The target was an inorganic diphosphatase from Bacilli.

Target sequence: MKFKERIFSGVIDRPVGFEDSFGNVYPINYGYIPELMGGDGEEQDVYIVSHDQQQPLEVFTGKLVAIIRRRDDIEDKWVLAPLDEKVNKDLIAEQTYFMEQYFDSWIEMVEENNDSSKGGYK

Starting minibinder: QRIRYRYRYARYSDGRLFAVLDLTPETVALLKARRAARPAGPSPREQRIRRAIARKAGLRDTRARRAQ

Predicted structure:
Amino acid sequence: MKFKERIFSGVIDRPVGFEDSFGNVYPINYGYIPELMGGDGEEQDVYIVSHDQQQPLEVFTGKLVAIIRRRDDIEDKWVLAPLDEKVNKDLIAEQTYFMEQYFDSWIEMVEENNDSSKGGYK
Amino acid sequence: QRIRYRYRYARYSDGRLFAVLDLTPETVALLKARRAARPAGPSPREQRIRRAIARKAGLRDTRARRAQ
């Protein structure tokens, strides 16, 4: 599926600095897209990835740049980035490693013509 | 509690407008209340994380010793 020109807003429930019950400290904002249901019957989870140092957020609006697939899980993780950034696979891998290191997963980049193309805007 | 989503316009780099969900403080509060109303205990997300951490911690230790 192509996600050209797909812009989403997410609620951040694990902001930068959040420590989970397993001792992981989140280096990036993480949350969910309230309009979308994921494969586990809950809202679609998202990571926020950016070249800039992130501050704790409550919400974020940005473009879908990648999907993280997991072999042993029915749920994908989406990656949002600021509209004005080009984010590559290496940055996503680096910033999501704190969590994805525990899963057998891979990153599928969302291909786009560019952020100005007319494409499949809804 | 019923959530009424509101939308705001944002702009592509080429000037075109698009609508995005406007996550106002009121909407966020309602979404948080809805999540808090879910049954207590580990969510499916938390359960998967717990299992993955336990498995990889063991697999990582084994892999590191073998992959010298």

All structures and binding effects described here were computed rather than observed.

## Trial 1: Position 7

The starting design, the first parent, received lysine in place of Tyr7, a first-strand residue that hydrogen-bonded to target Glu35. The predicted effect on binding was detrimental, and the parent was kept. The variant could not be placed reliably on the target; a complementary charge was apparently no substitute for the tyrosine.

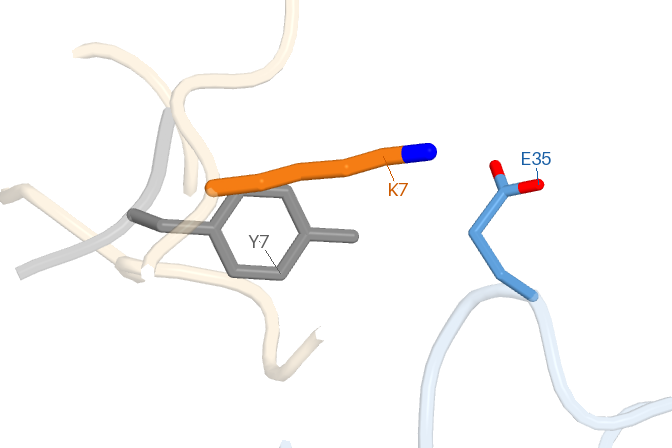
Lysine (orange) in place of binder Tyr7 (gray), with target Glu35 in blue. These views use one predicted model apiece and draw its polar contacts as dashes; a bond that most other predictions lack is treated as absent in the text.

## Trial 2: Position 23

Asparagine was put in place of Leu23, a binder loop residue resting against target Ser9, Gly10, Val11 and Val59. Carrying it, the binder was impaired in predicted binding, and the mutation was dropped. No dependable binding geometry emerged. A polar amide probably suited this largely nonpolar patch poorly.

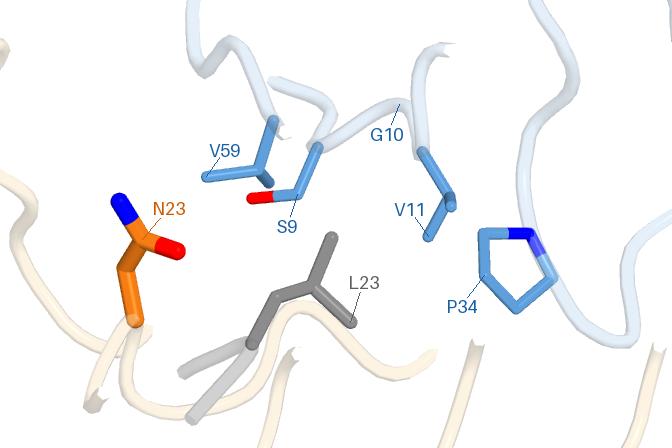
Asparagine in place of binder Leu23, with target Ser9, Gly10, Val11 and Val59.

## Trial 3: Position 32

The binder's first helix took glutamate in place of Lys32, which had formed a salt bridge with target Glu58. This weakened predicted affinity, so the parent stayed. The new pose was uncertain, but the reversal plausibly turned attraction into repulsion.

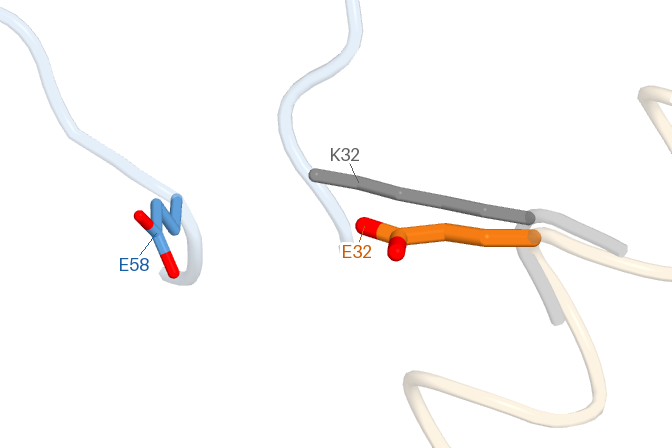
Glutamate in place of binder Lys32, with target Glu58.

## Trial 4: Positions 10 and 13

The binder received valine in place of Ala10 on its first strand and asparagine in place of Ser13 in the following loop. Neither old residue had touched the target consistently. The predicted effect on binding was strongly favorable, and this variant became the parent.

Val10 only grazed target Ile7, Thr61 and Leu83, and Asn13 grazed that same leucine. Elsewhere, binder Tyr5 took over from Tyr7 in hydrogen-bonding to target Glu35, Arg8 bonded to target Thr61, and Tyr12 met target Leu83, while Leu23 left target Val11. Valine favors strands, so the benefit may have come partly from settling the fold, although this trial did not separate the two mutations.

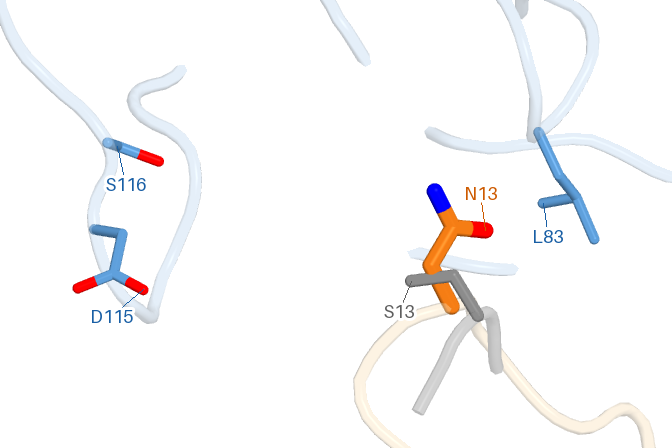
Asparagine in place of binder Ser13, with target Leu83, Asp115 and Ser116.

## Trial 5: Positions 21 and 38

Phenylalanine in place of Leu21 came with serine in place of Arg38. The binder's second-strand leucine had made a backbone hydrogen bond to target Ser9 and touched Pro34; its loop arginine had paired with target Glu42 and Glu43. Carrying both mutations, the binder was greatly impaired in predicted binding, and neither was kept. No reliable pose was found. Crowding by the ring, lost salt bridges or both could have been responsible.

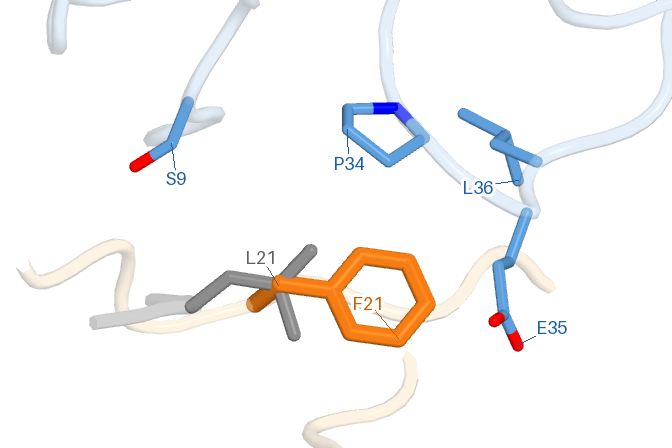
Phenylalanine in place of binder Leu21, with target Ser9, Pro34, Glu35 and Leu36.

## Trial 6: Position 20

Leucine went in place of Val20, which sat on the binder's second strand against target Ile7, Phe8 and Thr61. This sharply weakened predicted affinity, and valine stayed. The complex could not be modelled with confidence; perhaps the site had no room for a longer side chain.

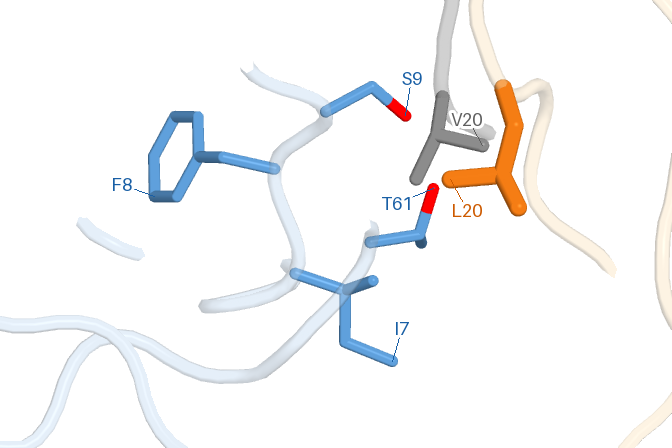
Leucine in place of binder Val20, with target Ile7, Phe8, Ser9 and Thr61.

## Trial 7: Position 49

The binder's second helix took tryptophan in place of Ile49, which had touched target Phe22 and Met99. The predicted effect on binding was about neutral, and the parent was retained. The indole lay against target Tyr30 and Phe103 instead. Binder Arg45 gained hydrogen bonds to the target backbone, while Arg38 lost its salt bridge to target Glu42, so gains and losses may have cancelled.

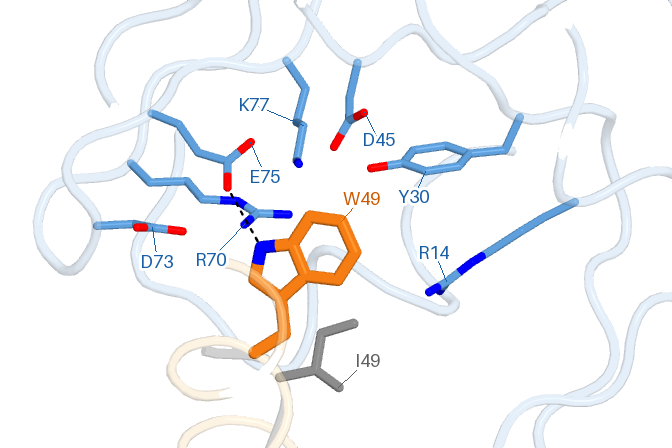
Tryptophan in place of binder Ile49, with target residues including Arg14, Tyr30 and Asp45.

## Trial 8: Positions 20 and 46

Tyrosine in place of Val20 was paired with threonine in place of Glu46. The binder's valine had contacted target Ile7, Phe8 and Thr61; its second-helix glutamate had paired with target Arg14 and touched Phe22. With these mutations, the binder fell far below the parent in predicted binding and was set aside. Its placement was unresolved. Since even leucine was poorly tolerated at position 20, the tyrosine was a likely cause, though the lost salt bridge may also have mattered.

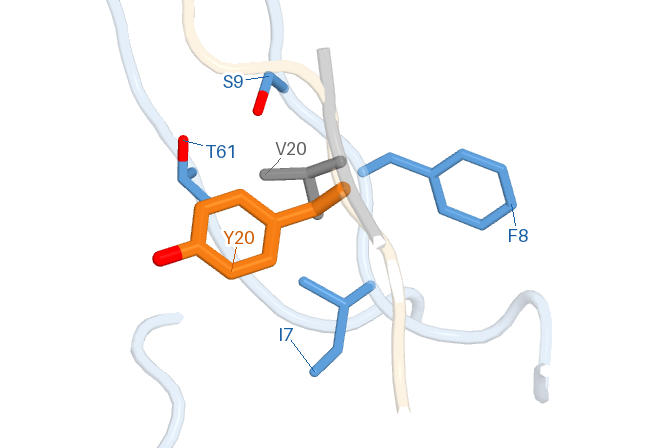
Tyrosine in place of binder Val20, with target Ile7, Phe8, Ser9 and Thr61.

## Trial 9: Position 12

Arginine was tried in place of Tyr12, which lay on the binder's first strand against target Lys63 and Leu83. This left predicted affinity much as it was, and tyrosine stayed. The arginine formed a salt bridge with target Glu5 and touched Ile7, but the nearby positive charge of target Lys63 may have offset these gains.

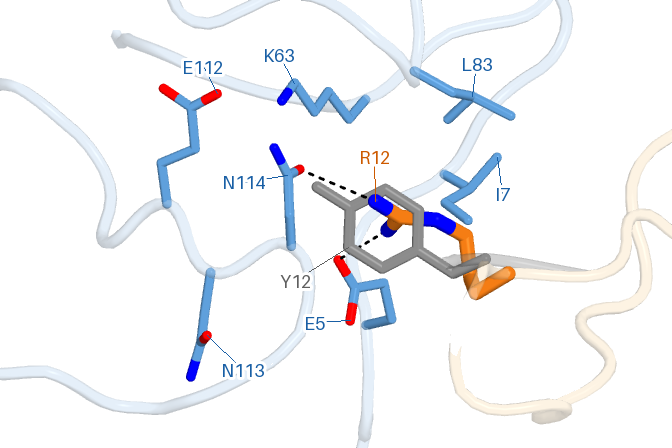
Arginine in place of binder Tyr12, with target Glu5, Ile7, Lys63 and Leu83.

## Trial 10: Positions 22 and 49

The binder received glutamine in place of Asp22, a loop residue with no lasting target contact, and threonine in place of Ile49, which had touched target Phe22 and Met99. The predicted effect on binding was favorable, making this the new parent.

Gln22 likewise found no steady partner, while Thr49 rested on target Phe103. Binder Arg45 gained a hydrogen bond to the backbone of target Glu43, and Arg48 reached target Ile74. The smaller threonine may have let the helix settle differently, or removing a negative charge may have suited the acidic target.

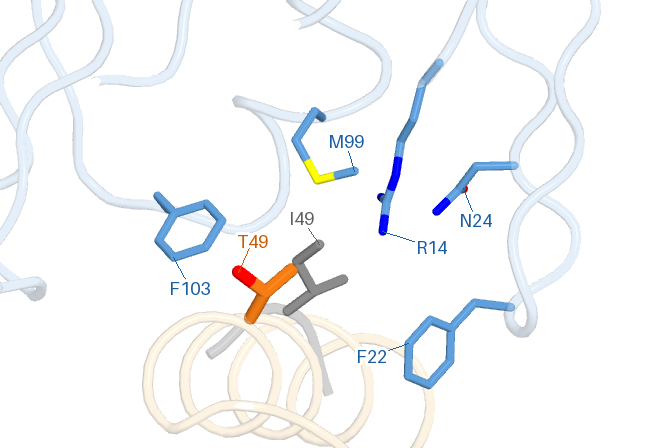
Threonine in place of binder Ile49, with target Phe22, Met99 and Phe103.

## Trial 11: Positions 49 and 53

The binder's second helix took isoleucine in place of Thr49 and tyrosine in place of Ile53. The threonine had touched target Phe103, and Ile53 had met target Phe22 and Tyr102. Carrying the pair, the binder was much impaired in predicted binding, so the parent stood. Ile49 met target Met99, while Tyr53 kept both aromatic partners and added target Asn24. These contacts did not explain so large a loss.

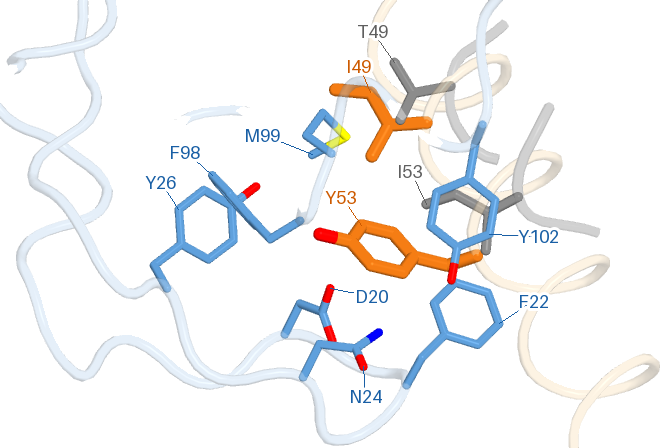
Tyrosine in place of binder Ile53 and isoleucine in place of Thr49, with target Phe22, Asn24, Met99 and Tyr102.

## Trial 12: Position 20

Serine was put in place of binder Val20, the neighbor of target Ile7, Phe8 and Thr61. This greatly weakened predicted affinity and was not kept. No trustworthy pose resulted. Together with the leucine result, this suggested a need for both the nonpolar surface and the compact, branched shape of valine.

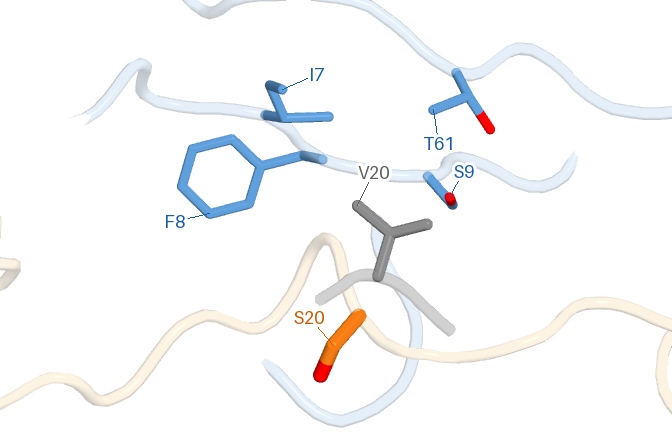
Serine in place of binder Val20, with target Ile7, Phe8, Ser9 and Thr61.

## Trial 13: Positions 23 and 35

Valine in place of Leu23 accompanied methionine in place of Arg35. The binder's leucine had covered target Ser9, Gly10 and Val59; its first-helix arginine had formed salt bridges with target Asp13 and Glu43 and leaned on Tyr32. The predicted effect on binding was strongly detrimental, and both were dropped. The pose was uncertain, but valine's shorter reach and methionine's lack of charge were each plausible causes.

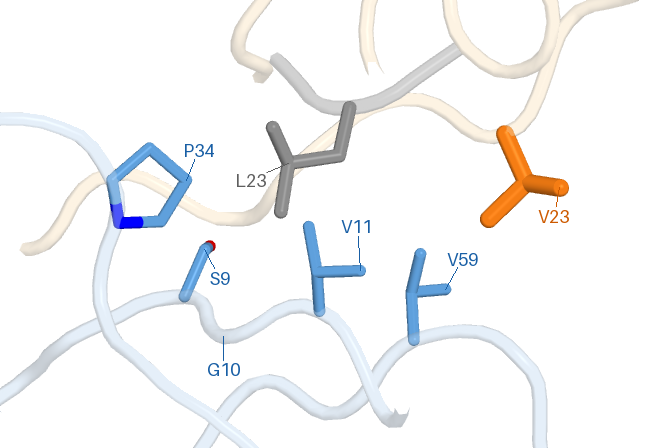
Valine in place of binder Leu23, overlaid on the parent's pose, with target Ser9, Gly10 and Val59.

## Trial 14: Position 13

Serine returned in place of binder Asn13, which had no persistent target contact in this parent. With serine, the binder was impaired in predicted binding, so asparagine stayed. The serine only brushed target Asp115 and Ser116, which explained little. The reversal suggested that asparagine had contributed in trial 4, perhaps by favoring the turn between the strands.

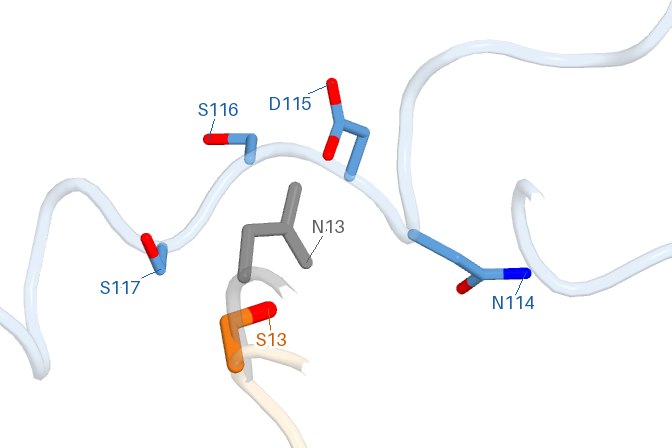
Serine in place of binder Asn13, with the parent overlaid on the new pose near target Asp115 and Ser116.

## Trial 15: Position 11

The binder's first strand took lysine in place of Arg11, which had only skimmed target Leu83. This left predicted affinity essentially unchanged, and the parent remained. Lysine made the same marginal contact, consistent with a peripheral site that accepted either positive side chain.

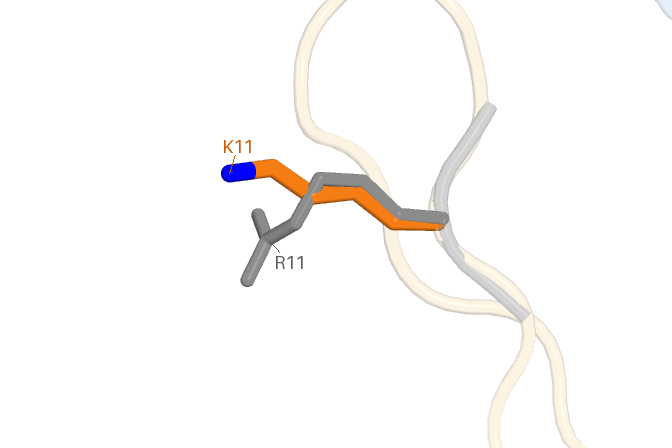
Lysine in place of binder Arg11, with no target residue close enough to be drawn.

## Trial 16: Positions 21 and 53

Proline in place of Leu21 came with valine in place of Ile53. The binder's leucine had bonded through its backbone to target Ser9 and touched Pro34; its isoleucine had met target Phe22 and Tyr102. The predicted effect on binding was severely detrimental, and the parent was kept.

Val53 retained both partners. Pro21 still bonded to target Ser9 but now lay against target Ile7 and Thr61, while binder Tyr5 and Arg8 lost their hydrogen bonds to the target. Proline restricts the backbone and lacks an amide hydrogen, so it may have shifted the strand, though its effect was not isolated.

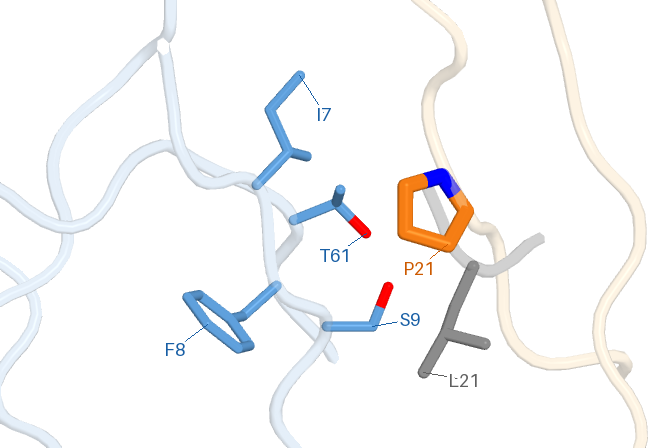
Proline in place of binder Leu21, with the parent overlaid on the new pose near target Ile7, Ser9 and Thr61.

## Trial 17: Position 18

Tyrosine went in place of Phe18, which lay on the binder's second strand against target Arg6 and Ile7. Carrying it, the binder was improved in predicted binding and became the parent. Tyr18 kept both contacts and added a hydrogen bond to target Arg6. Binder Asp14 also paired with that arginine, and Tyr12 gained hydrogen bonds to target Lys63 and Glu112. The added hydroxyl probably helped organize a polar network without sacrificing ring packing.

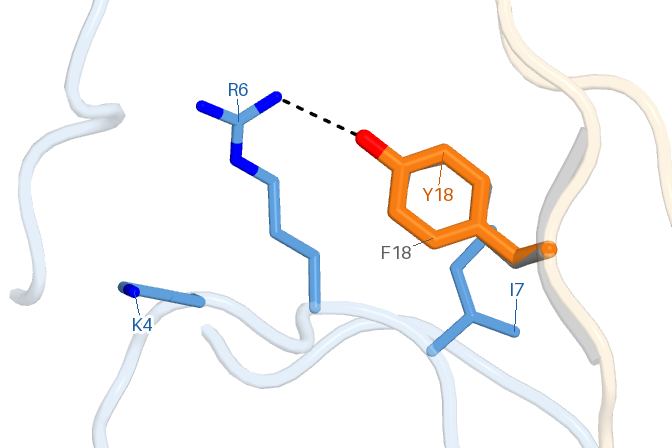
Tyrosine in place of binder Phe18, with target Lys4, Arg6 and Ile7.

## Trial 18: Positions 45 and 50

The binder's second helix received threonine in place of Arg45 and leucine in place of Arg50. The first arginine had formed salt bridges with target Asp40, Asp45 and Glu75; the second had hydrogen-bonded to target Ser21 and touched Phe22. The pair weakened predicted affinity and was discarded. Thr45 made only a hydrogen bond to target Asp40, and Leu50 kept only target Phe22. Lost charge pairing was a likely cost.

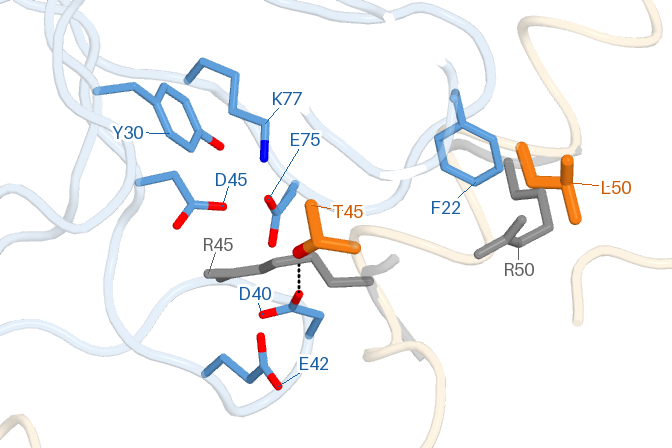
Threonine in place of binder Arg45 and leucine in place of Arg50, with target Phe22, Asp40, Asp45 and Glu75.

## Trial 19: Positions 5 and 16

Asparagine in place of Tyr5 was combined with lysine in place of Arg16. The binder's loop tyrosine had lain against target Pro34 and Glu35, hydrogen-bonding to the latter; its second-strand arginine had no steady target partner. The predicted effect on binding was strongly detrimental, and the parent stayed. Neither new residue held a target contact, and binder Asp14 and Tyr18 lost their polar links to target Arg6. Losing the tyrosine may have loosened the strands' seating, although the lysine was not tested alone.

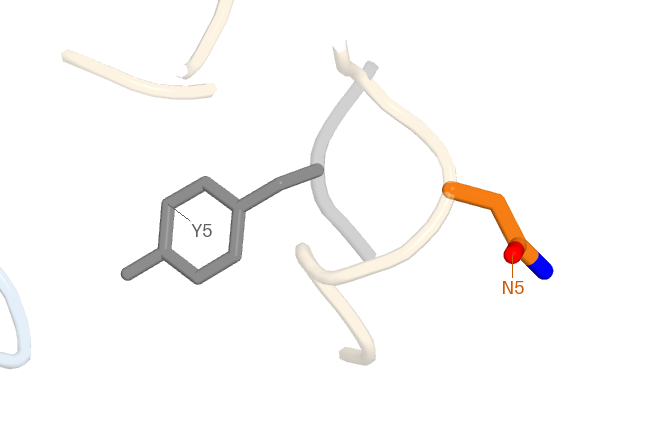
Asparagine in place of binder Tyr5, with the parent overlaid on the new pose and no target residue close enough to be drawn.

## What the predictions favored

The best design came from trial 17 and was predicted to bind far better than the start. It carried valine in place of Ala10, asparagine in place of Ser13, tyrosine in place of Phe18, glutamine in place of Asp22 and threonine in place of Ile49.

Final sequence: QRIRYRYRYVRYNDGRLYAVLQLTPETVALLKARRAARPAGPSPREQRTRRAIARKAGLRDTRARRAQ

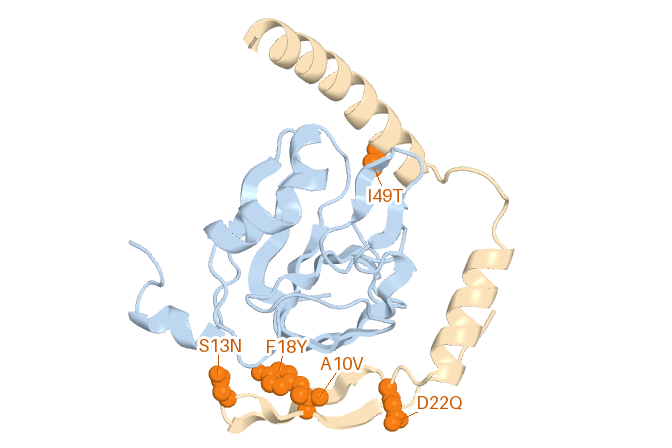
The final complex, with the target pale blue, the binder pale orange and side chains that differ from the start as orange spheres.

Along the binder's second strand and the next loop, the predictions favored a close nonpolar fit: Val20 against target Ile7, Phe8 and Thr61, Leu21 with its backbone bonded to target Ser9, and Leu23 reaching target Val59. Tyrosines at binder positions 5 and 18 combined packing with hydrogen bonds to target Glu35 and Arg6, respectively. Binder Asn13 was preferred to serine despite little contact.

In the helical region, the predictions favored positive side chains facing the target's acids, notably binder Arg35, Arg38 and Arg45, though each was changed only alongside another mutation. Binder Thr49 and Ile53 offered modestly sized side chains to target Phe22, Tyr102 and Phe103. Binder positions 11, 12 and 49 tolerated some variation.

The changes they disfavored were a larger or polar residue at binder position 20, asparagine at 23, lysine at 7 and glutamate at 32. On the less certain evidence of paired mutations, they also argued against phenylalanine or proline at 21, tyrosine at 53, and giving up Tyr5 or the acid-facing arginines.